# A minibinder for a thioredoxin family protein

The target was a thioredoxin family protein from Micrococcales: MSEHTLTVLLVPDCPHAAHALDLAQQALVAIGLNATIETLEINDQAQADRLQFAGSPSFHLDGTDLFPTNSPPAIACRVYPTTAGLSGTPDLRDLTDALNAASH

The starting binder was: SREEQQLMLLFYQRAAEIAREARGKKQRRELERLVKHMDKKAKKRFKKDKKKYRRFRRRLLKDAKLLLELFDRAQVIIANPTLPPPQ

Predicted starting complex, target first:
């Protein structure tokens, strides 16, 4: 059985970091996915380019962005449409749906 | 509702284009134009349901205000929406 890696990619001092990590953990538990959670701090454009980082926070499963975008990699704020409007983190349901789609 | 979700999806798609393609004062002008356009569409779409119109307009203006504030401070990327099922 393969173990996955769920990476939460962040800029320094991202105000959503704690909540994003909490959501990542909740999502893995909710779908029963065997994965290690990592954090990765993105400090410059060269790093953003290499990792295809499209704003903080981002969620990558095995290196692939769970919320694909046409935006080029950038040191940026990422906003997520949610049931309550735009937010700095996704709804848990959207994160679990994205994880399910990516891992099955 | 499905109609509200469809219009908000259109707003987010157009706003994401503005965030990607425009900078500075042009981002503000383009977003303000988009807000007027979406408000006009919602008035027409929900003319027989003023409660839906007011709910949509409130959400539209709240989200637009957030985007304008962020445009002043940072580059913004709007994630692809994975909207929840209708309630």
């Amino acid at each position: 059985m393969s173990e996955h890696t769920l990476t939460v990619l962040l800029v320094p001092d991202c105000p959503h970091a704690a909540h994003a990590l909490d959501l990542a953990q909740q999502a893995l538990v909710a779908i029963g996915l065997n994965a290690t959670i990592e954090t990765l701090e993105i400090n410059d454009q060269a790093q953003a380019d290499r990792l295809q980082f499209a704003g903080s926070p981002s969620f990558h499963l095995d290196g692939t962005d769970l919320f694909p975008t046409n935006s080029p990699p950038a040191i940026a704020c990422r906003v997520y449409p949610t049931t309550a409007g735009l937010s700095g983190t996704p709804d848990l349901r959207d994160l679990t749906d994205a994880l399910n789609a990516a891992s099955h | 509702s499905r109609e509200e979700q469809q219009l908000m999806l259109l707003f987010y798609q157009r706003a994401a284009e503005i965030a990607r393609e425009a900078r500075g004062k042009k981002q503000r002008r383009e977003l303000e134009r988009l807000v007027k356009h979406m408000d006009k569409k919602a008035k027409k779409r929900f003319k027989k349901d003023k409660k839906k119109y007011r709910r949509f307009r409130r959400r539209l203006l709240k989200d637009a205000k957030l985007l304008l504030e962020l445009f002043d401070r940072a580059q913004v990327i709007i994630a692809n929406p994975t909207l929840p099922p209708p309630q």

All structures and binding changes here were computed predictions, not measurements.

## The binder's third helix and its surroundings

We began with three binder mutations: leucine 66 to glutamine, alanine 74 to glutamine and glutamine 75 to asparagine. With these introduced, binding was predicted to weaken. Position 66 traded packing against the target's Leu86 for a hydrogen bond to its backbone, perhaps a poor exchange beside a nonpolar side chain. Gln74 leaned on the target's Cys77, and Asn75 kept the old contacts.

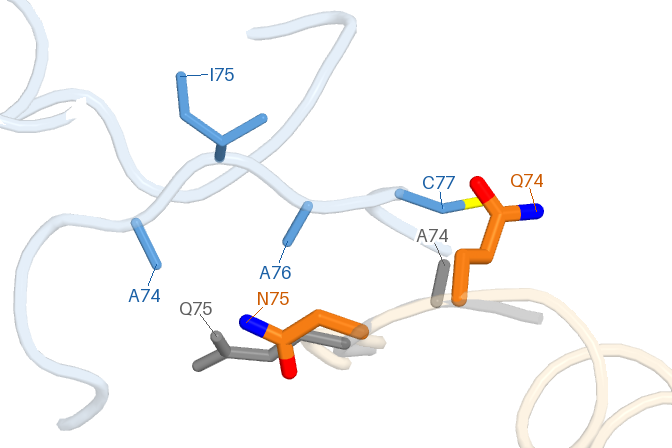
Glutamine 75 to asparagine and alanine 74 to glutamine near the target's Ala76 and Cys77, with old side chains gray, new ones orange and target residues blue. In every panel, a dashed line is a polar contact in that particular model; the text follows the consensus of the predictions, so the two can differ.

Back on the parent sequence, the predicted outcome of leucine 67 to tyrosine was a large loss. The binder's Leu67 had rested against the target's Leu86, and the mutant could not be placed reliably. A bulky ring probably did not fit there.

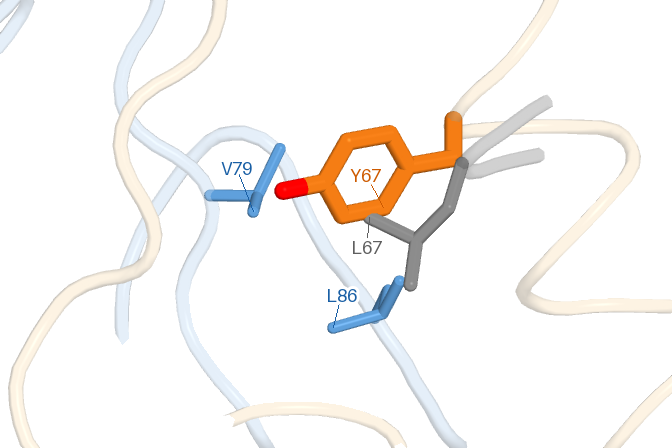
Leucine 67 to tyrosine beside the target's Val79 and Leu86.

Once the binder took tyrosine 12 to aspartate, arginine 59 to tyrosine and aspartate 63 to tryptophan, it was expected to bind far more loosely. Tyr12 had covered the target's Pro81 and Leu86, while Arg59 and Asp63 had hydrogen bonded to the target backbone at Thr82 and Leu86. With no dependable arrangement, we could not apportion blame.

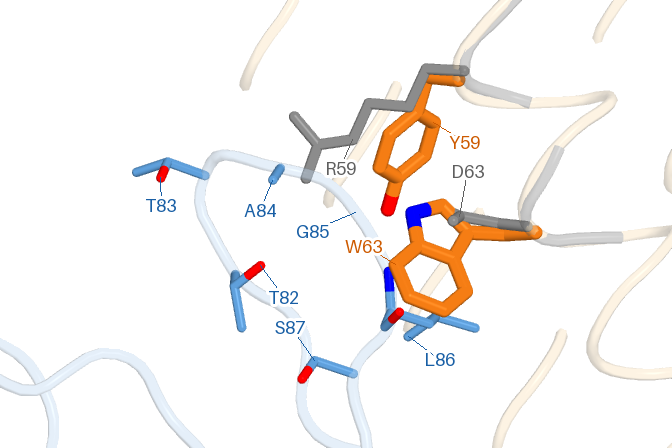
Aspartate 63 to tryptophan and arginine 59 to tyrosine, laid onto the earlier design's pose, along the target's Thr82 to Ser87.

When we introduced lysine 62 to aspartate, isoleucine 77 to leucine and leucine 83 to isoleucine, predicted binding weakened sharply. The binder's Leu77 kept its packing and its backbone pairing with the target's Cys77 and Val79, and the other two positions had been peripheral. The contacts did not explain the drop.

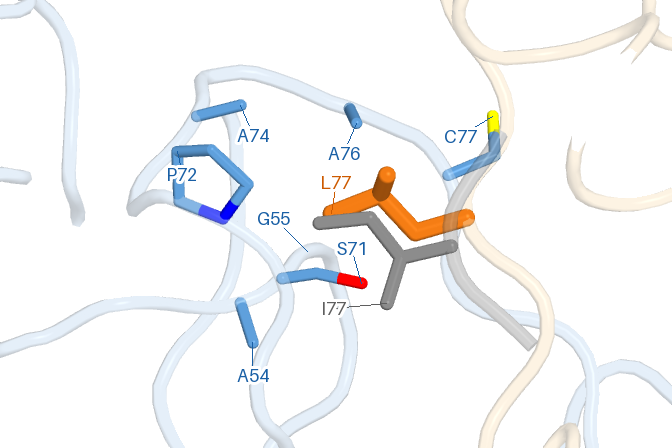
Isoleucine 77 to leucine among the target's Ala54, Ser71, Ala76 and Cys77.

For tyrosine 12 to phenylalanine, arginine 20 to histidine and leucine 67 to phenylalanine, the computed outcome was a heavy loss. The mutant's position became uncertain. Binder residues 12 and 67 had both contacted the target's Leu86, and a ring at 67 was again a suspect, though not isolated here.

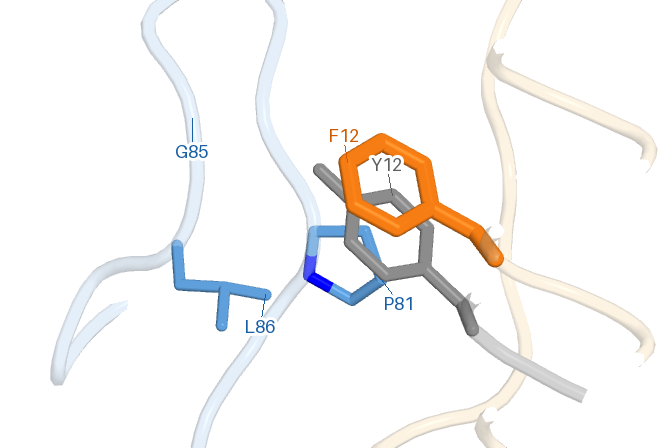
Tyrosine 12 to phenylalanine near the target's Pro81, Gly85 and Leu86.

With lysine 62 to methionine, leucine 67 to tyrosine and glutamine 75 to aspartate, the binder was modelled as holding much more loosely. No trustworthy complex emerged. Tyr67 had done that alone, so we learned little about the other two mutations.

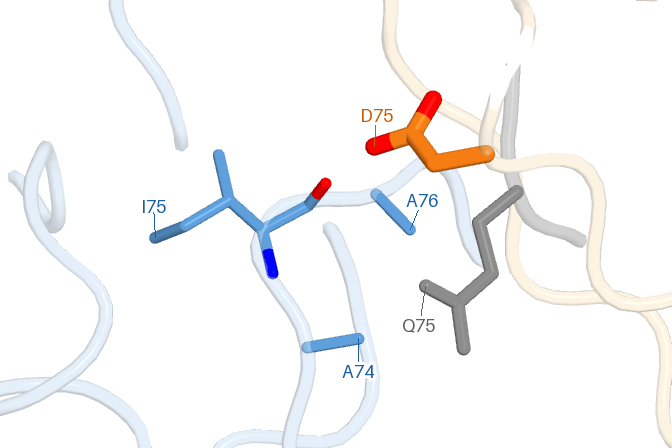
Glutamine 75 to aspartate beside the target's Ala74, Ile75 and Ala76.

## The paired strand and neighbouring contacts

When isoleucine 78 to lysine went into the binder, binding was predicted to fall steeply. Ile78 had lain against the target's Val79 and Pro81, and the mutant had no convincing placement. That nonpolar patch presumably offered a charged side chain no compensation for shedding water.

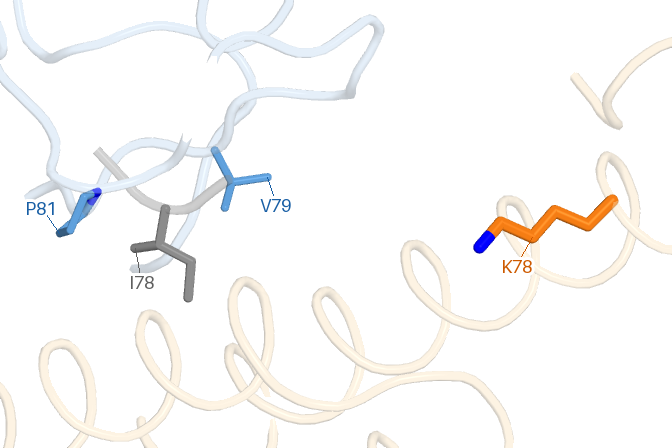
Isoleucine 78 to lysine, laid onto the earlier design's pose, by the target's Val79 and Pro81.

The expected outcome of tyrosine 12 to leucine, leucine 70 to methionine and proline 81 to glycine was a large loss. Leu12 kept the old partners, and Met70 settled against the target's Cys77 and Val79. Gly81, however, gave up the contact with the target's Pro81. Losing that ring may have cost both packing and loop rigidity.

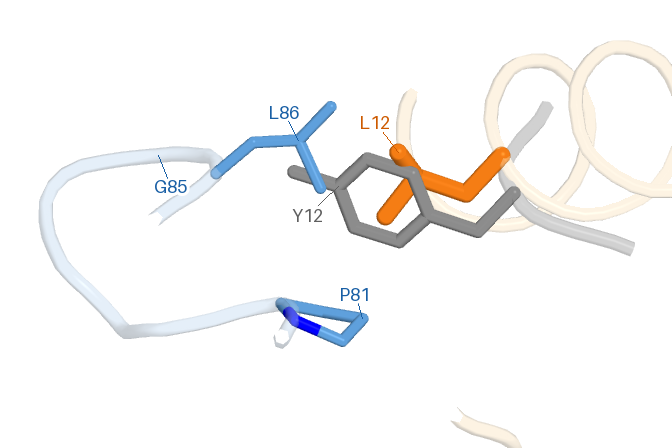
Tyrosine 12 to leucine near the target's Pro81, Gly85 and Leu86.

Once we made arginine 20 to asparagine, valine 76 to serine and isoleucine 77 to valine, the predicted grip was far looser. The binder's Ile77 had packed against the target's Ala54, Ser71 and Ala76, while the other two only grazed the target. Trimming the strand's side chains may have mattered, but the docking was too uncertain to tell.

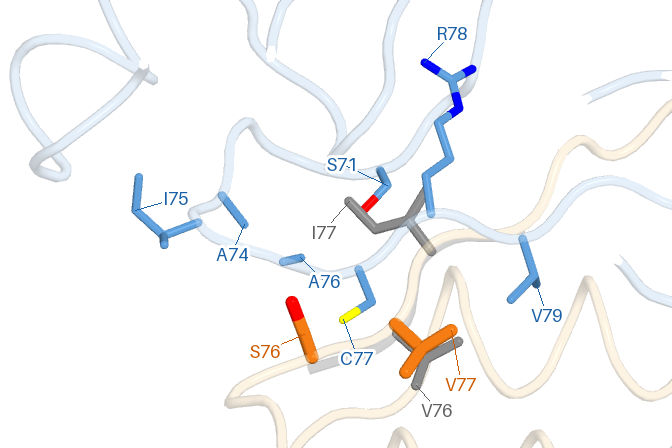
Isoleucine 77 to valine and valine 76 to serine along the target's Ala76 to Val79.

With tyrosine 12 to tryptophan, aspartate 63 to valine and isoleucine 77 to threonine introduced, computed binding weakened greatly. The mutant found no secure position. The binder's Val63 lacked a side chain able to hydrogen bond to the target's Leu86 backbone, and Thr77 offered less nonpolar surface, but neither effect was separable.

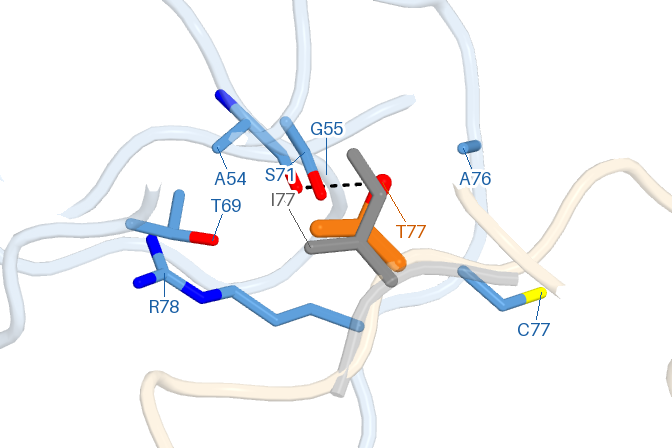
Isoleucine 77 to threonine among the target's Ala54, Thr69, Ser71 and Ala76.

The predicted outcome of leucine 66 to methionine, leucine 67 to alanine and valine 76 to isoleucine was a severe loss. Both binder leucines had pressed on the target's Leu86, and the complex was now poorly defined. Shrinking position 67 may have been as unwelcome as enlarging it.

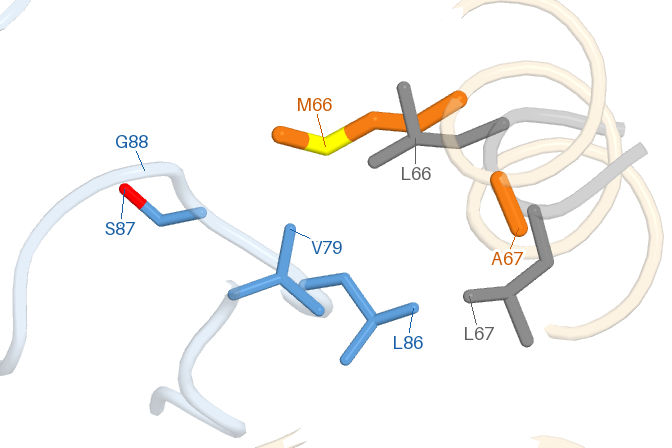
Leucine 66 to methionine and leucine 67 to alanine around the target's Val79 and Leu86.

Once it carried lysine 62 to proline, isoleucine 77 to leucine and isoleucine 78 to tyrosine, the binder was expected to hold far more weakly. Its placement was unreliable. Proline could have disrupted the third helix, and both isoleucines that had packed against the target were gone.

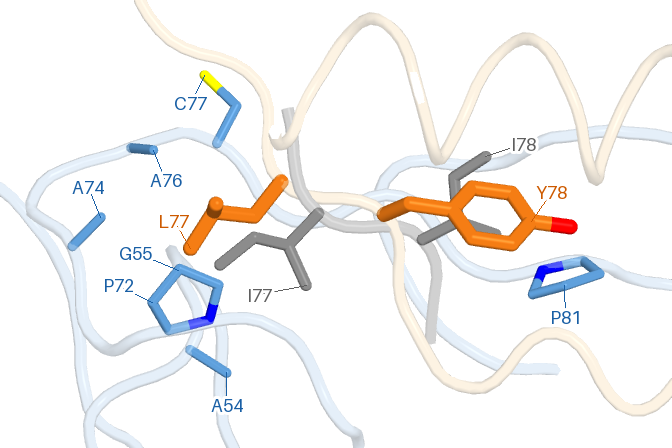
Isoleucine 77 to leucine and isoleucine 78 to tyrosine near the target's Ala54, Ala76, Cys77 and Pro81.

When we introduced alanine 74 to tyrosine, isoleucine 77 to tyrosine and threonine 82 to glutamate, binding was predicted to weaken. Yet the binder's Tyr77 kept its strand pairing, reached the target's Pro72 and Ala74, and hydrogen bonded to the Pro72 backbone. Tyr74 met the target's Cys77, and Glu82 made no lasting contact. These added contacts left the decline unexplained, and the parent sequence remained the starting binder.

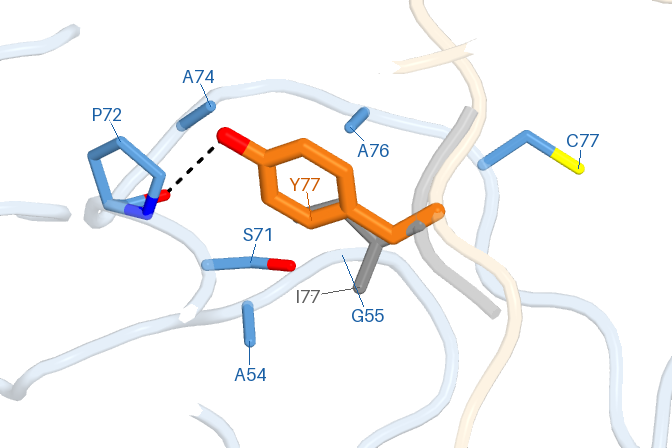
Isoleucine 77 to tyrosine by the target's Ala54, Ser71, Pro72 and Ala74.

## The loop after the strand and the helical face

For alanine 79 to valine, the computed outcome was an improvement. The binder's Ala79 had paired its backbone with the target's Val79 and touched Tyr80. Valine kept both and also reached the target's Phe67 and Arg78, probably filling space that alanine left open. Elsewhere, the binder's Ile77 gained the target's Thr69 and Arg59 bonded to the target's Thr83 backbone, although Ile78 slipped off the target's Val79. This mutant became the parent sequence.

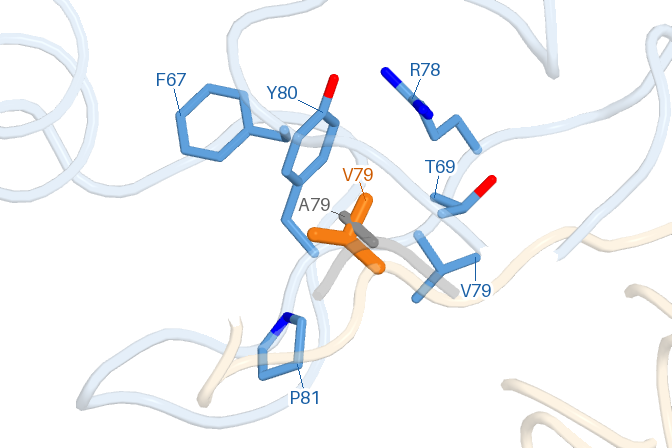
Alanine 79 to valine among the target's Phe67, Arg78, Val79 and Tyr80.

Once aspartate 63 to lysine was added, the binder was predicted to bind much more loosely. Asp63 had sat against the target's Gly85 and Leu86, hydrogen bonding to the Leu86 backbone, and the mutant could not be docked with confidence. A short hydrogen bond acceptor seemed to be needed, which lysine, like tryptophan and valine earlier, was not.

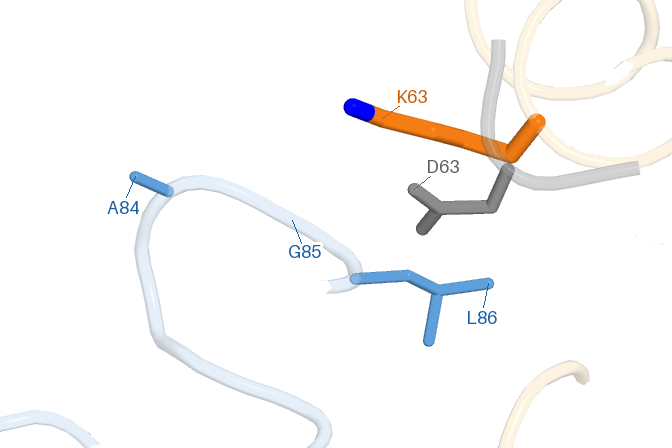
Aspartate 63 to lysine beside the target's Ala84, Gly85 and Leu86.

With tyrosine 12 to methionine, arginine 20 to valine and asparagine 80 to tryptophan introduced, modelled binding weakened substantially. Met12 kept the old partners, and Trp80 only brushed the target's Pro68. Val20 lost arginine's packing against the target's Asn70 and Ser71, and the binder's Arg59 lost its bond to the target's Thr83. Either loss could have contributed.

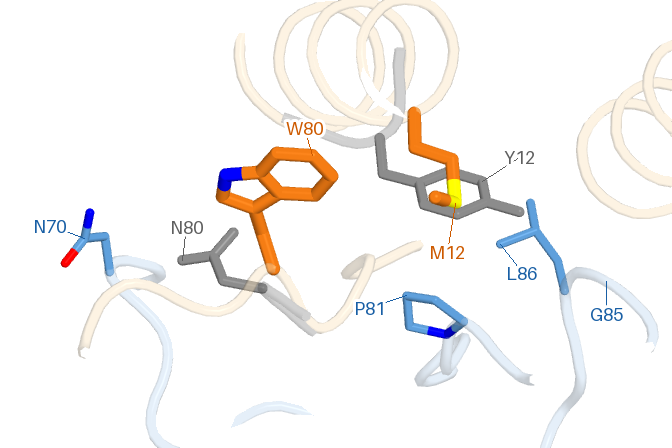
Tyrosine 12 to methionine and asparagine 80 to tryptophan, with the target's Asn70, Pro81 and Leu86.

The expected outcome of lysine 62 to tryptophan, alanine 74 to methionine and proline 81 to isoleucine was a large loss. Met74 packed against the target's Ala76 and Cys77, but the binder shifted, Ile81 only skimmed the target's Pro81, and Ile77 left the target's Thr69. As with glycine earlier, replacing the proline may have unsettled the loop.

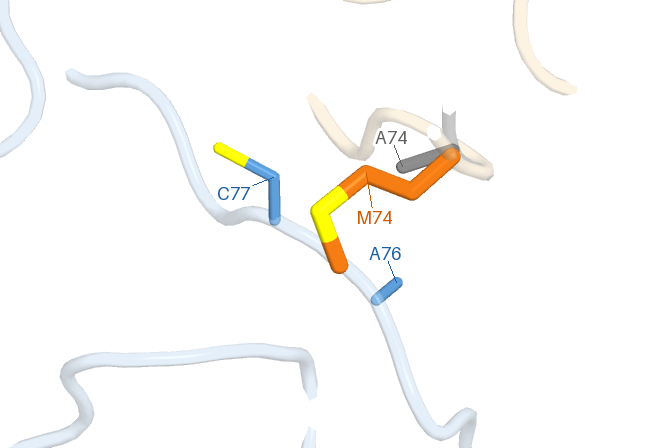
Alanine 74 to methionine against the target's Ala76 and Cys77.

Once we made arginine 59 to glutamine, leucine 66 to tyrosine and asparagine 80 to lysine, the binder was predicted to bind more tightly. Tyr66 spanned the target's Val79 and Leu86, where leucine had reached only Leu86. Gln59 gave up arginine's packing and hydrogen bonded to the target's backbone at Ala84 instead of Thr83. Lys80 made no persistent contact, and the binder's Ile78 regained the target's Val79. Broader nonpolar coverage was a plausible cause, but no mutation was tested alone. All three were kept.

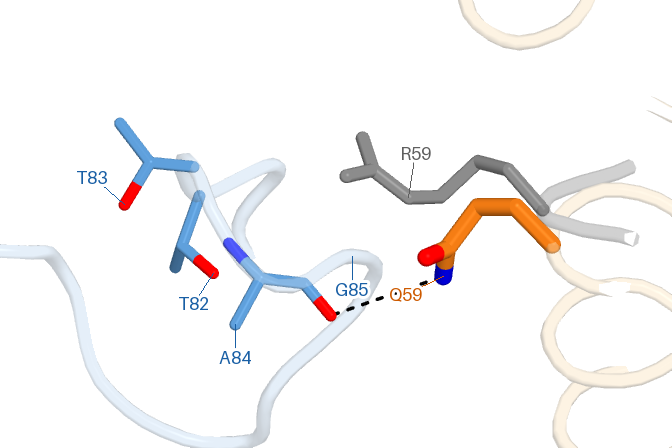
Arginine 59 to glutamine along the target's Thr82, Thr83, Ala84 and Gly85.

## The whole interface

The best design carried Gln59, Tyr66, Val79 and Lys80, and its confidently modelled interface ranked above the starting one: SREEQQLMLLFYQRAAEIAREARGKKQRRELERLVKHMDKKAKKRFKKDKKKYRRFRRQLLKDAKYLLELFDRAQVIIVKPTLPPPQ

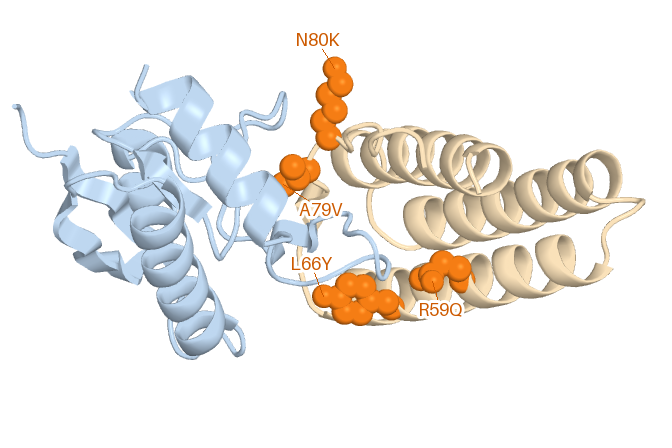
The final complex, with the target pale blue, the binder pale orange and the changed side chains as orange spheres.

So what did this target want? The predictions favored backbone pairing from binder positions 75, 77 and 79 to the target's Cys77 and Val79, supported by branched nonpolar side chains: isoleucine at 77 and 78, and valine at 79. Around the target's Pro81 and Leu86, they favored the binder's Tyr12, Leu67 and Pro81, with Asp63 bonding to the target backbone. Tyr66 and Gln59 suited that region too, though the evidence for them was shared.

The clearest things to avoid were tyrosine at binder position 67 and lysine at 63 or 78, each heavily penalized alone. Replacing the binder's Tyr12, Ile77 or Pro81 also fared poorly, but always alongside other mutations. Extra contacts were no guarantee, and the predicted gains came with the backbone pairing and nonpolar core preserved.